# Mutating a minibinder against an Ecp2-like protein

The target is an Ecp2 effector protein-like domain-containing protein, possibly represented here by just one domain. Its binding site is a mostly helical surface bordered by loops.

Target sequence: MANSTGISWHPADHTQSTCDPSTFSESTNTDPANWRKCASLYSSWTSENGTFRLGDLNATGFTPILQTTDCTLGVKPADPCLGPFTIGDRDIKTLLETSLKEFSKGTDLGVTGNVKCATEVGSKGDVNWQISKS

Starting minibinder, 76 residues: GMLIFEVRDEKTGLEFIAFARVNEKGKTEILIAPKGIDDEDLEIYVRLVYEDADEKLKNYPEIVKQVKKLVKEALQ

Backbone model:
């Protein structure tokens, strides 16, 4: 599939922030991530600077942007017609850090939320996100 | 919740992130992971109450000492 992800990473020289603060809720999803795997994912990625660009996404569900064994951060624009969306590395670091700090239970981490992020048309648009096993 | 903080090994210059929480049994769990390195073999797990550290931490004794001290201070 030629544009299977619809997602591209654009490195930058400095940390990027393109979104307003997110909401956070414990997921009702029955398939939570492993918080240790999410912590390792956060640690391995935390020094990256740049933006994800969310172009045309051909999926009806969440599309992974960061993933390792048993930890996936997925995104789903609420209105894809407002895209493309831009999500900065600082926004993503905050999603992971806050989720780990406040929602880790036992071995599990299941979190969902909504964040308003920059679009190429100048207005911000809603992006739903979740942390789950896969 | 969980405590998250960075530590640096002065001898090697390697940076780590520590994650610490008190689990549902009242035991302190600590994970120490390398910063910026995607190598699962460097993922380290330490349980202060269980006294055993992962063999991978033997090469970074100052990191373990710093983390244990900071966690103890934060949890008092």
């Amino acid at each position: 599939m030629a544009n299977s992800t619809g997602i591209s990473w654009h490195p930058a020289d400095h940390t990027q922030s393109t979104c307003d603060p997110s909401t956070f809720s414990e997921s009702t999803n029955t398939d939570p991530a492993n918080w240790r795997k999410c912590a390792s994912l956060y640690s391995s990625w935390t020094s990256e600077n740049g933006t994800f660009r969310l172009g045309d996404l051909n999926a009806t569900g969440f599309t992974p942007i960061l993933q390792t064994t048993d930890c996936t951060l997925g995104v789903k624009p609420a209105d894809p017609c407002l895209g493309p969306f831009t999500i900065g590395d600082r926004d993503i670091k905050t999603l992971l850090e806050t989720s780990l700090k406040e929602f880790s239970k036992g071995t599990d981490l299941g979190v969902t939320g909504n964040v308003k992020c920059a679009t190429e048309v100048g207005s911000k648009g809603d992006v739903n996100w979740q942390i789950s096993k896969s | 919740g969980m405590l998250i903080f960075e530590v640096r090994d002065e001898k090697t210059g390697l940076e780590f992130i520590a994650f610490a929480r008190v689990n549902e049994k009242g035991k302190t769990e600590i994970l120490i992971a390398p910063k910026g390195i995607d190598d699962e073999d460097l993922e380290i797990y330490v349980r202060l109450v269980y006294e055993d550290a992962d063999e991978k931490l033997k090469n970074y004794p100052e990191i373990v000492k710093q983390v244990k001290k900071l966690v103890k201070e934060a949890l008092q």

One side of the site runs from target W35 to T46, and the other includes target L100, K101 and the loop around G106. The binder lays its strands across this surface, and its loops add hydrogen bonds. All structures and effects here are computed, not measured, with each effect coming from a comparison of modelled interfaces.

Each round mutates the template, meaning the best design so far, and is judged against it. Mutations always refer to the binder.

## Round 1: K25E/D54S

K25E/D54S leaves predicted affinity about the same. Both positions lie in loops, and neither keeps a steady contact with the target before or after. That may be why reversing one charge and removing another matter so little. The starting design remains the template.

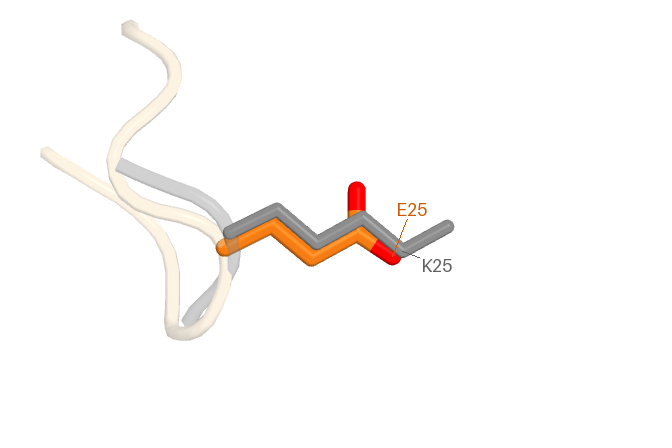
K25E, with the old side chain in gray and the new in orange; target residues, blue in close-ups, are too distant to appear here. Throughout, dashed lines are the polar contacts of just the one model drawn; only those that persist from model to model count as bonds in the text.

## Round 2: I37E/K56L

With I37E/K56L, predicted affinity is far lower. In the template, loop residue I37 only grazes target S44, while K56 sits in the binder's helix without a steady target contact. The variant cannot be placed reliably on the target. These sparse contacts do not explain the loss, and the pair is dropped.

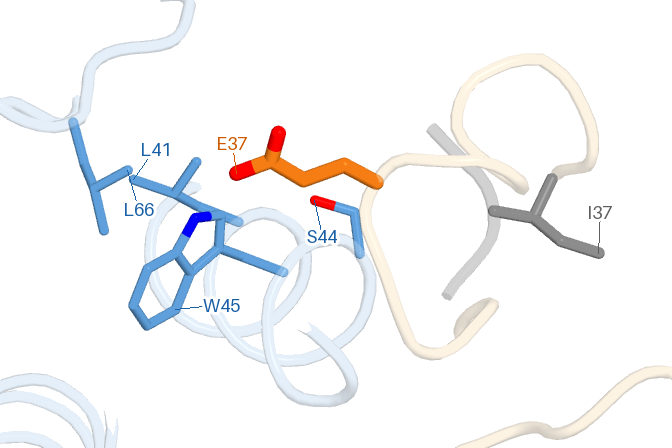
I37E, with the variant laid onto the template's pose, near target L41, S44, W45 and L66.

## Round 3: L31M

L31M is predicted to be harmless, but brings no gain. On the binder's third strand, leucine rests against target W35 and R36. The longer, flexible methionine keeps those partners and also reaches target A39 and S40. Touching more residues does not necessarily improve an interface, and the template keeps leucine.

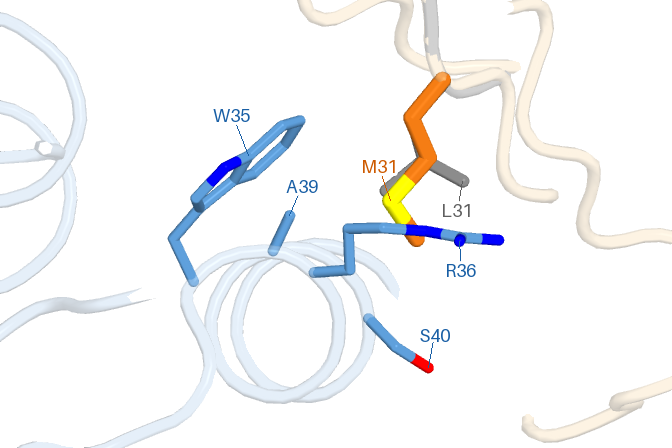
L31M beside target W35, R36, A39 and S40.

## Round 4: I4F/I17V

I4F/I17V is predicted to be very harmful. Binder I4, on the first strand, lies against target K101, and I17, on the second, meets target Y42, S43 and T46. The variant has no dependable bound arrangement. Phenylalanine may crowd its neighbors, or the shorter valine may leave a gap, but the two effects cannot be separated.

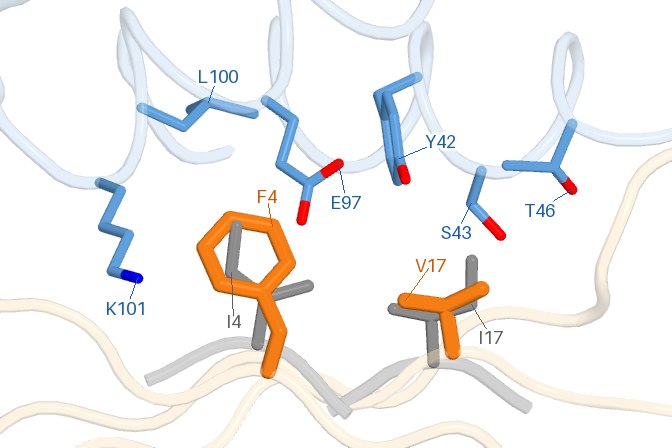
I4F/I17V among target Y42, S43, T46, E97, L100 and K101.

## Round 5: K35Y/E43G

Predicted affinity is much lower for K35Y/E43G. Both are loop positions: binder K35 leans on target T46, and binder E43 hydrogen-bonds to target S40. Glycine has no side chain to make that bond, and tyrosine puts a rigid ring in place of a flexible chain. Either could be why the variant's placement becomes uncertain.

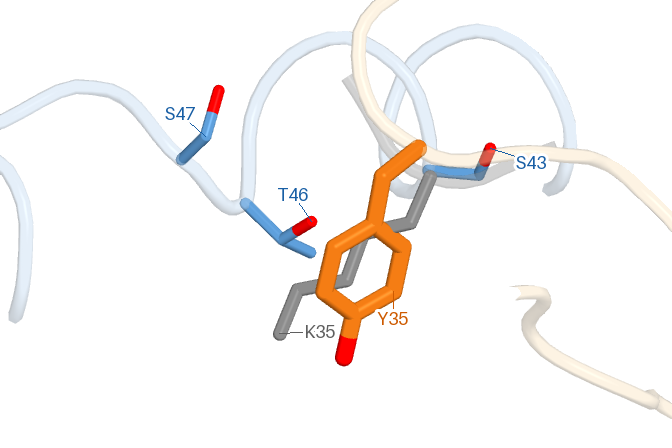
K35Y near target S43, T46 and S47.

## Round 6: I37E/L48N

I37E/L48N has higher predicted affinity and becomes the template. Glutamate at loop position 37 brushes target S44, just as isoleucine did, and loop position 48 has no lasting target contact with either residue.

The contacts do not explain the gain, though polar side chains may suit these loops better than greasy ones. I37E also appeared in round 2, so the loss there probably involved K56L, alone or in combination.

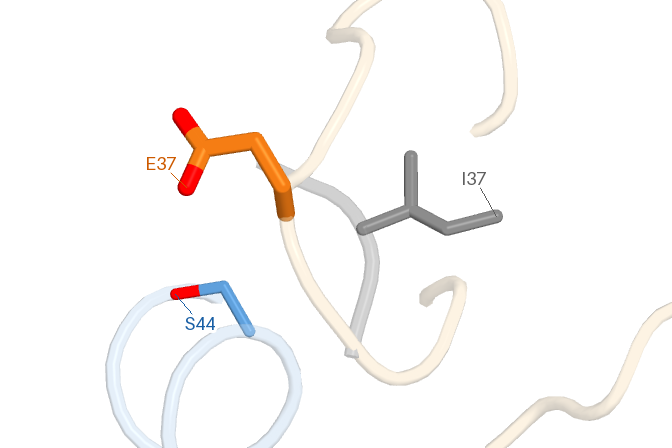
I37E next to target S44.

## Round 7: E43R/Y45S

E43R/Y45S is predicted to be harmful. Arginine reverses the charge at binder position 43 and loses the hydrogen bond to target S40. On the fourth strand, Y45 had lain against target R36 and hydrogen-bonded to it. The small serine instead touches target I7 and bonds to its backbone. That residue is outside the original site, suggesting that the binder has shifted.

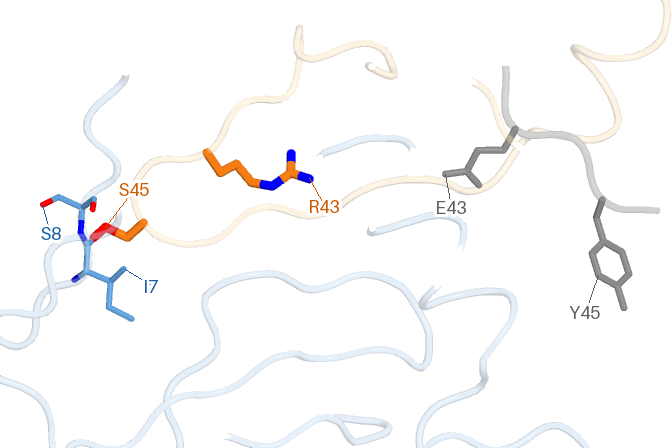
E43R/Y45S, with the old binder laid onto the new pose, near target I7 and S8.

## Round 8: R21L/E29M

After R21L/E29M, predicted affinity is far lower. Binder R21, on the second strand, rests on target W35 and hydrogen-bonds to the backbone of target G106. E29, on the third strand, only skims target W35 and R36. The variant yields no trustworthy complex. Leucine cannot replace arginine's hydrogen bond, a plausible cause, although E29M may contribute.

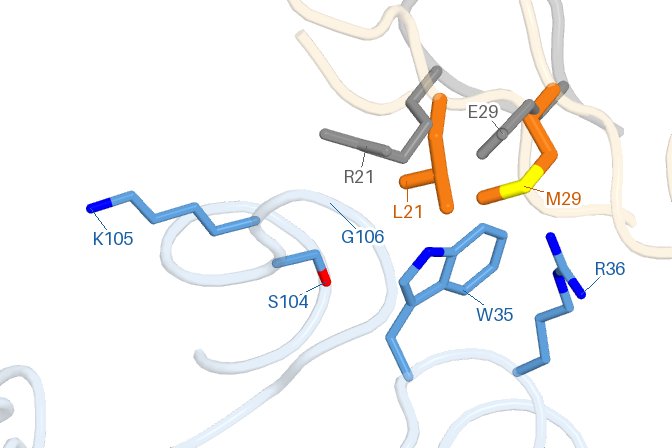
R21L/E29M, laid onto the template's pose, with target W35, R36, S104, K105 and G106.

## Round 9: I17Q/E29F

The pair I17Q/E29F is predicted to be strongly harmful. Glutamine puts a polar amide where isoleucine fitted against target Y42, S43 and T46. Phenylalanine adds bulk where glutamate lightly touched target W35 and R36. With the variant's position unresolved, poorer packing at binder position 17 is only one possible explanation.

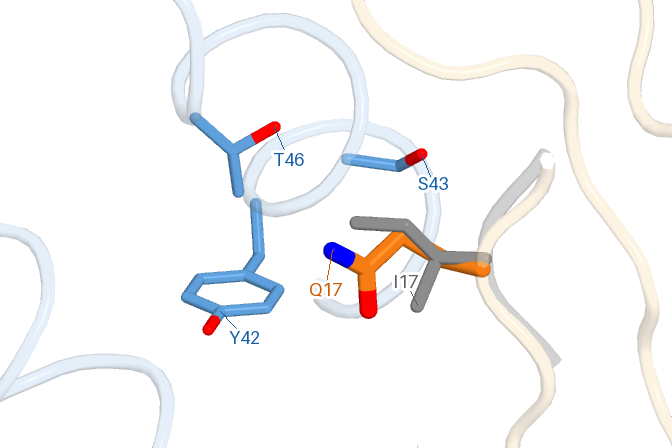
I17Q facing target Y42, S43 and T46.

## Round 10: K27Y

K27Y is predicted to be helpful and joins I37E/L48N in the template. Neither lysine nor tyrosine at this third-strand position holds a contact with the target. Elsewhere, binder E29 now settles against target W35, while binder Y45 gives up its hydrogen bond to target R36. The benefit appears indirect: tyrosine is well suited to strands and may adjust how this one meets the target.

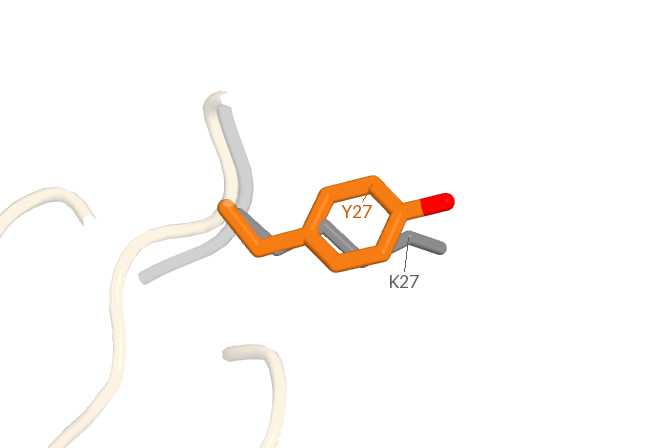
K27Y, with no target residue near enough to draw.

## Round 11: F19M/E43Y

F19M/E43Y gives much lower predicted affinity. From the second strand, binder F19 spans both sides of the site, touching target A39, Y42, S43 and L100. The pair removes that ring along with the glutamate that bonds to target S40. No convincing bound position emerges, and this round alone cannot apportion the blame.

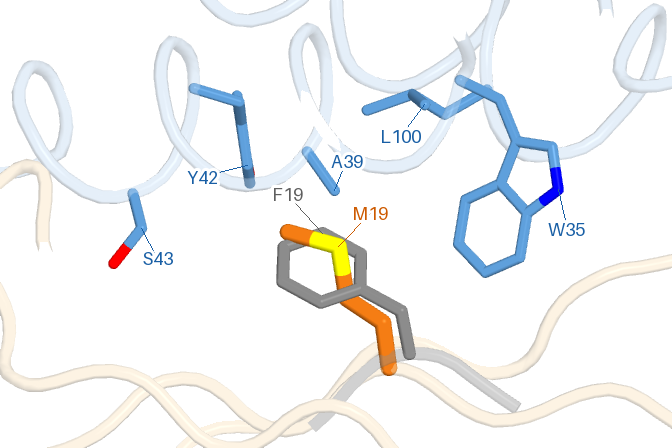
F19M among target W35, A39, Y42, S43 and L100.

## Round 12: G36Q

Predicted affinity is lower with G36Q. The binder's loop glycine forms a backbone-to-backbone hydrogen bond with target S43. Glutamine loses it and makes only glancing contact with target S43, S44 and S47, while neighboring binder K35 comes away from target T46. Glycine can adopt backbone angles that other residues resist, which probably lets this loop approach closely.

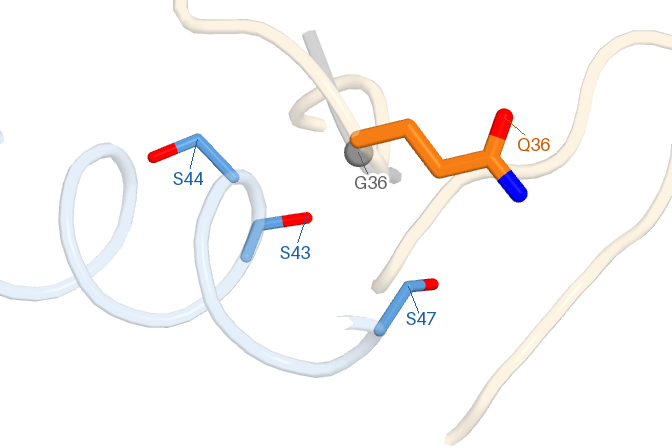
G36Q alongside target S43, S44 and S47.

## Round 13: A33I/E43L

A33I/E43L is predicted to be very harmful. On the third strand, A33 uses its backbone to hydrogen-bond to target S43. Isoleucine instead presses against target A39, S40 and S43, while leucine at binder position 43 loses the bond to S40.

Binder F19 also parts from target S43 and L100, and binder E29 from target W35. The larger side chain at 33 may prop the surfaces apart, though it is not tested alone.

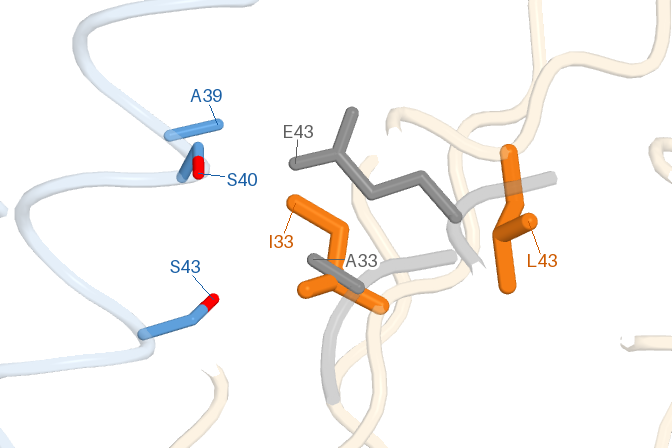
A33I/E43L with target A39, S40 and S43.

## Round 14: F19M

On its own, F19M makes predicted affinity far lower. Without the ring that lay against target A39, Y42, S43 and L100, the binder can no longer be positioned with confidence. Methionine is hydrophobic too, so phenylalanine's broad, rigid shape seems to be what matters. This mutation could by itself account for round 11.

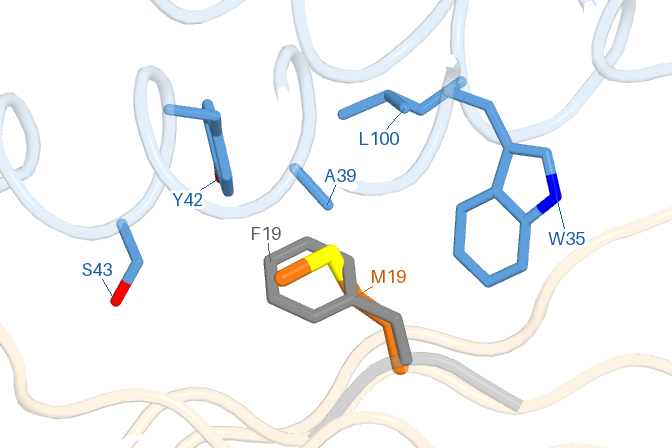
F19M shown with target W35, A39, Y42, S43 and L100.

## Round 15: L14E

L14E is predicted to be harmful. This second-strand position has no steady target partner as leucine or glutamate, yet binder E29 loses its contact with target W35. Direct contacts at 14 offer no explanation. The new charge may disturb the binder's own sheet.

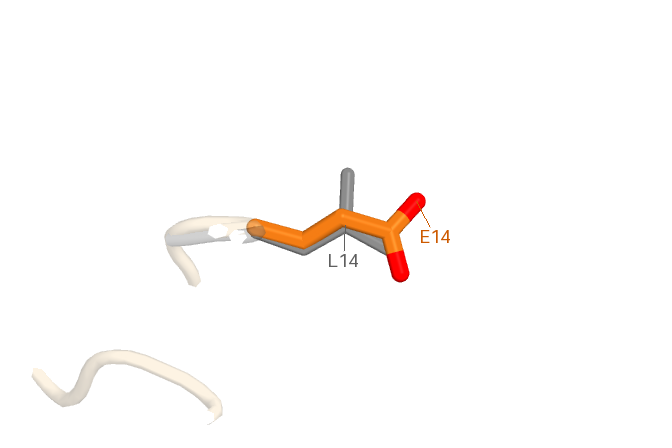
L14E, with no target residue within drawing range.

## Round 16: L3E/L42A

Predicted affinity is essentially unchanged by L3E/L42A, so the template stays. Position 3 on the first strand and position 42 in a loop make no persistent target contacts in either design. Compared with round 15, this shows that the same leucine-to-glutamate swap can fare differently at two positions outside the interface.

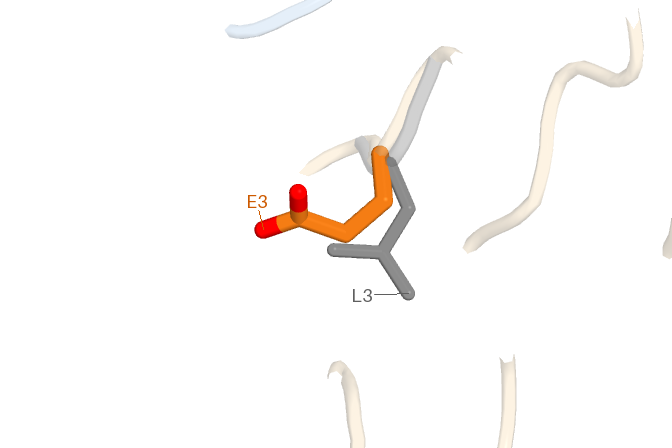
L3E, with no target residue close enough to show.

## Round 17: I17N/Y45F

For I17N/Y45F, predicted affinity is lower. Asparagine touches target S43 and hydrogen-bonds to it, but gives up isoleucine's contacts with target Y42 and T46. Binder F19 also loses target S43 and L100, and binder A33 loses its backbone bond to S43. Phenylalanine at 45 still lies against target R36, so I17N is the likelier cause, though unproven.

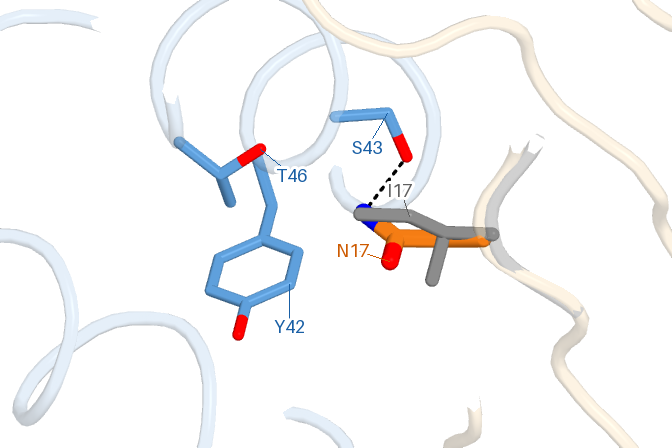
I17N beside target Y42, S43 and T46.

## Round 18: Y27R/E37G

Y27R/E37G is predicted to be harmful. Binder position 27 still has no steady target contact, and position 37 still just grazes target S44. However, binder E29 loses the packing against target W35 that arrived with K27Y. This fits an indirect role for the tyrosine, although glycine might also loosen the loop.

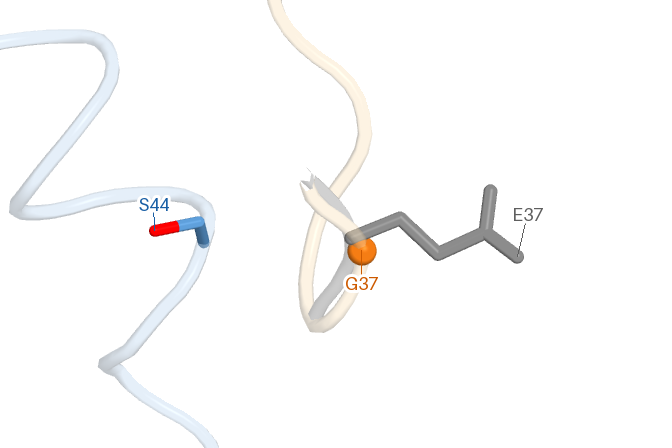
E37G near target S44.

## Round 19: L31K

L31K results in far lower predicted affinity. Lysine keeps leucine's contacts with target W35 and R36, reaches target A39 and S40, and hydrogen-bonds to S40. Meanwhile, binder F19 separates from target S43 and L100, and binder E29 from target W35.

Methionine reached the same residues without penalty on the starting template, so charge is a likelier problem than length. Partly burying a positive group beside target R36 is expected to be costly.

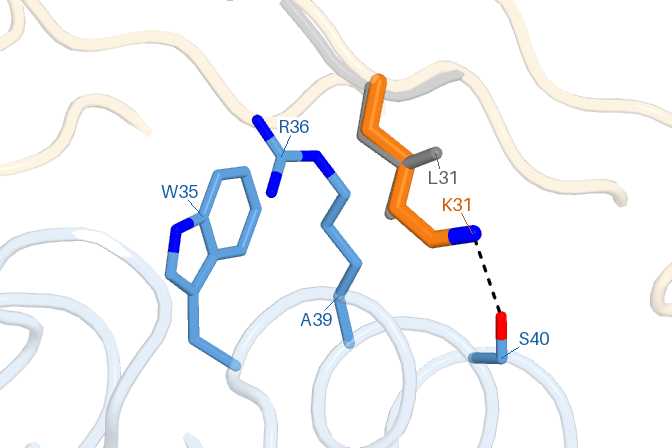
L31K among target W35, R36, A39 and S40.

## The resulting design: K27Y/I37E/L48N

The best design is the template from round 10: GMLIFEVRDEKTGLEFIAFARVNEKGYTEILIAPKGEDDEDLEIYVRNVYEDADEKLKNYPEIVKQVKKLVKEALQ

Its predicted affinity is far higher than that of the starting design, and its interface is modelled with confidence. None of its three mutations makes more than a light contact with the target, so they probably act by supporting the interface already present.

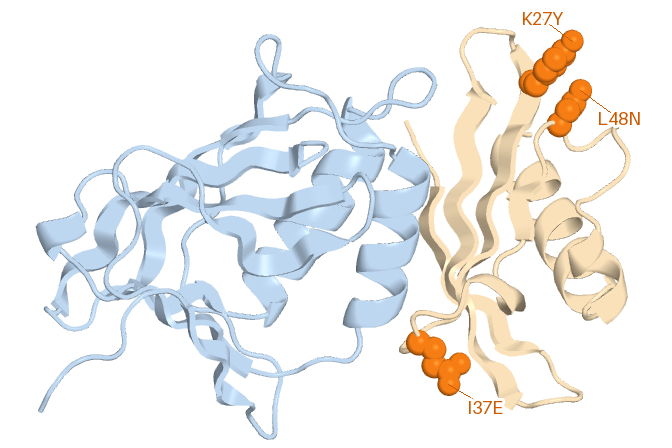
The whole final complex, with the target in pale blue, the binder in pale orange and the K27Y/I37E/L48N side chains as orange spheres.

## What this target wants from a binder

The predictions favor a hydrophobic center on the binder's sheet. The clearest needs are the aromatic ring of F19, bridging target A39, Y42, S43 and L100, and an uncharged leucine or methionine at 31 against target W35 and R36. Isoleucine appears preferred at 17, facing target Y42 and T46, although every replacement came with a second mutation. Binder M2, I4 and Y45 extend the packing toward target K101 and R36, but their separate contributions are untested.

Around this center, the predictions favor close polar contacts. Glycine at binder position 36, and probably a small residue at 33, let the backbone hydrogen-bond to target S43. Binder R21 bonds to target G106 and binder E43 to target S40, and both look worth keeping on the evidence of paired mutations. Farther out, the favored choices are tyrosine at 27, leucine at 14, and the polar pair E37 and N48.

The predictions argue against a flexible substitute for the ring at 19, a positive charge at 31, and added bulk where the binder's backbone approaches the target. A new contact or hydrogen bond is not expected to help when it comes at the expense of the packing around binder F19.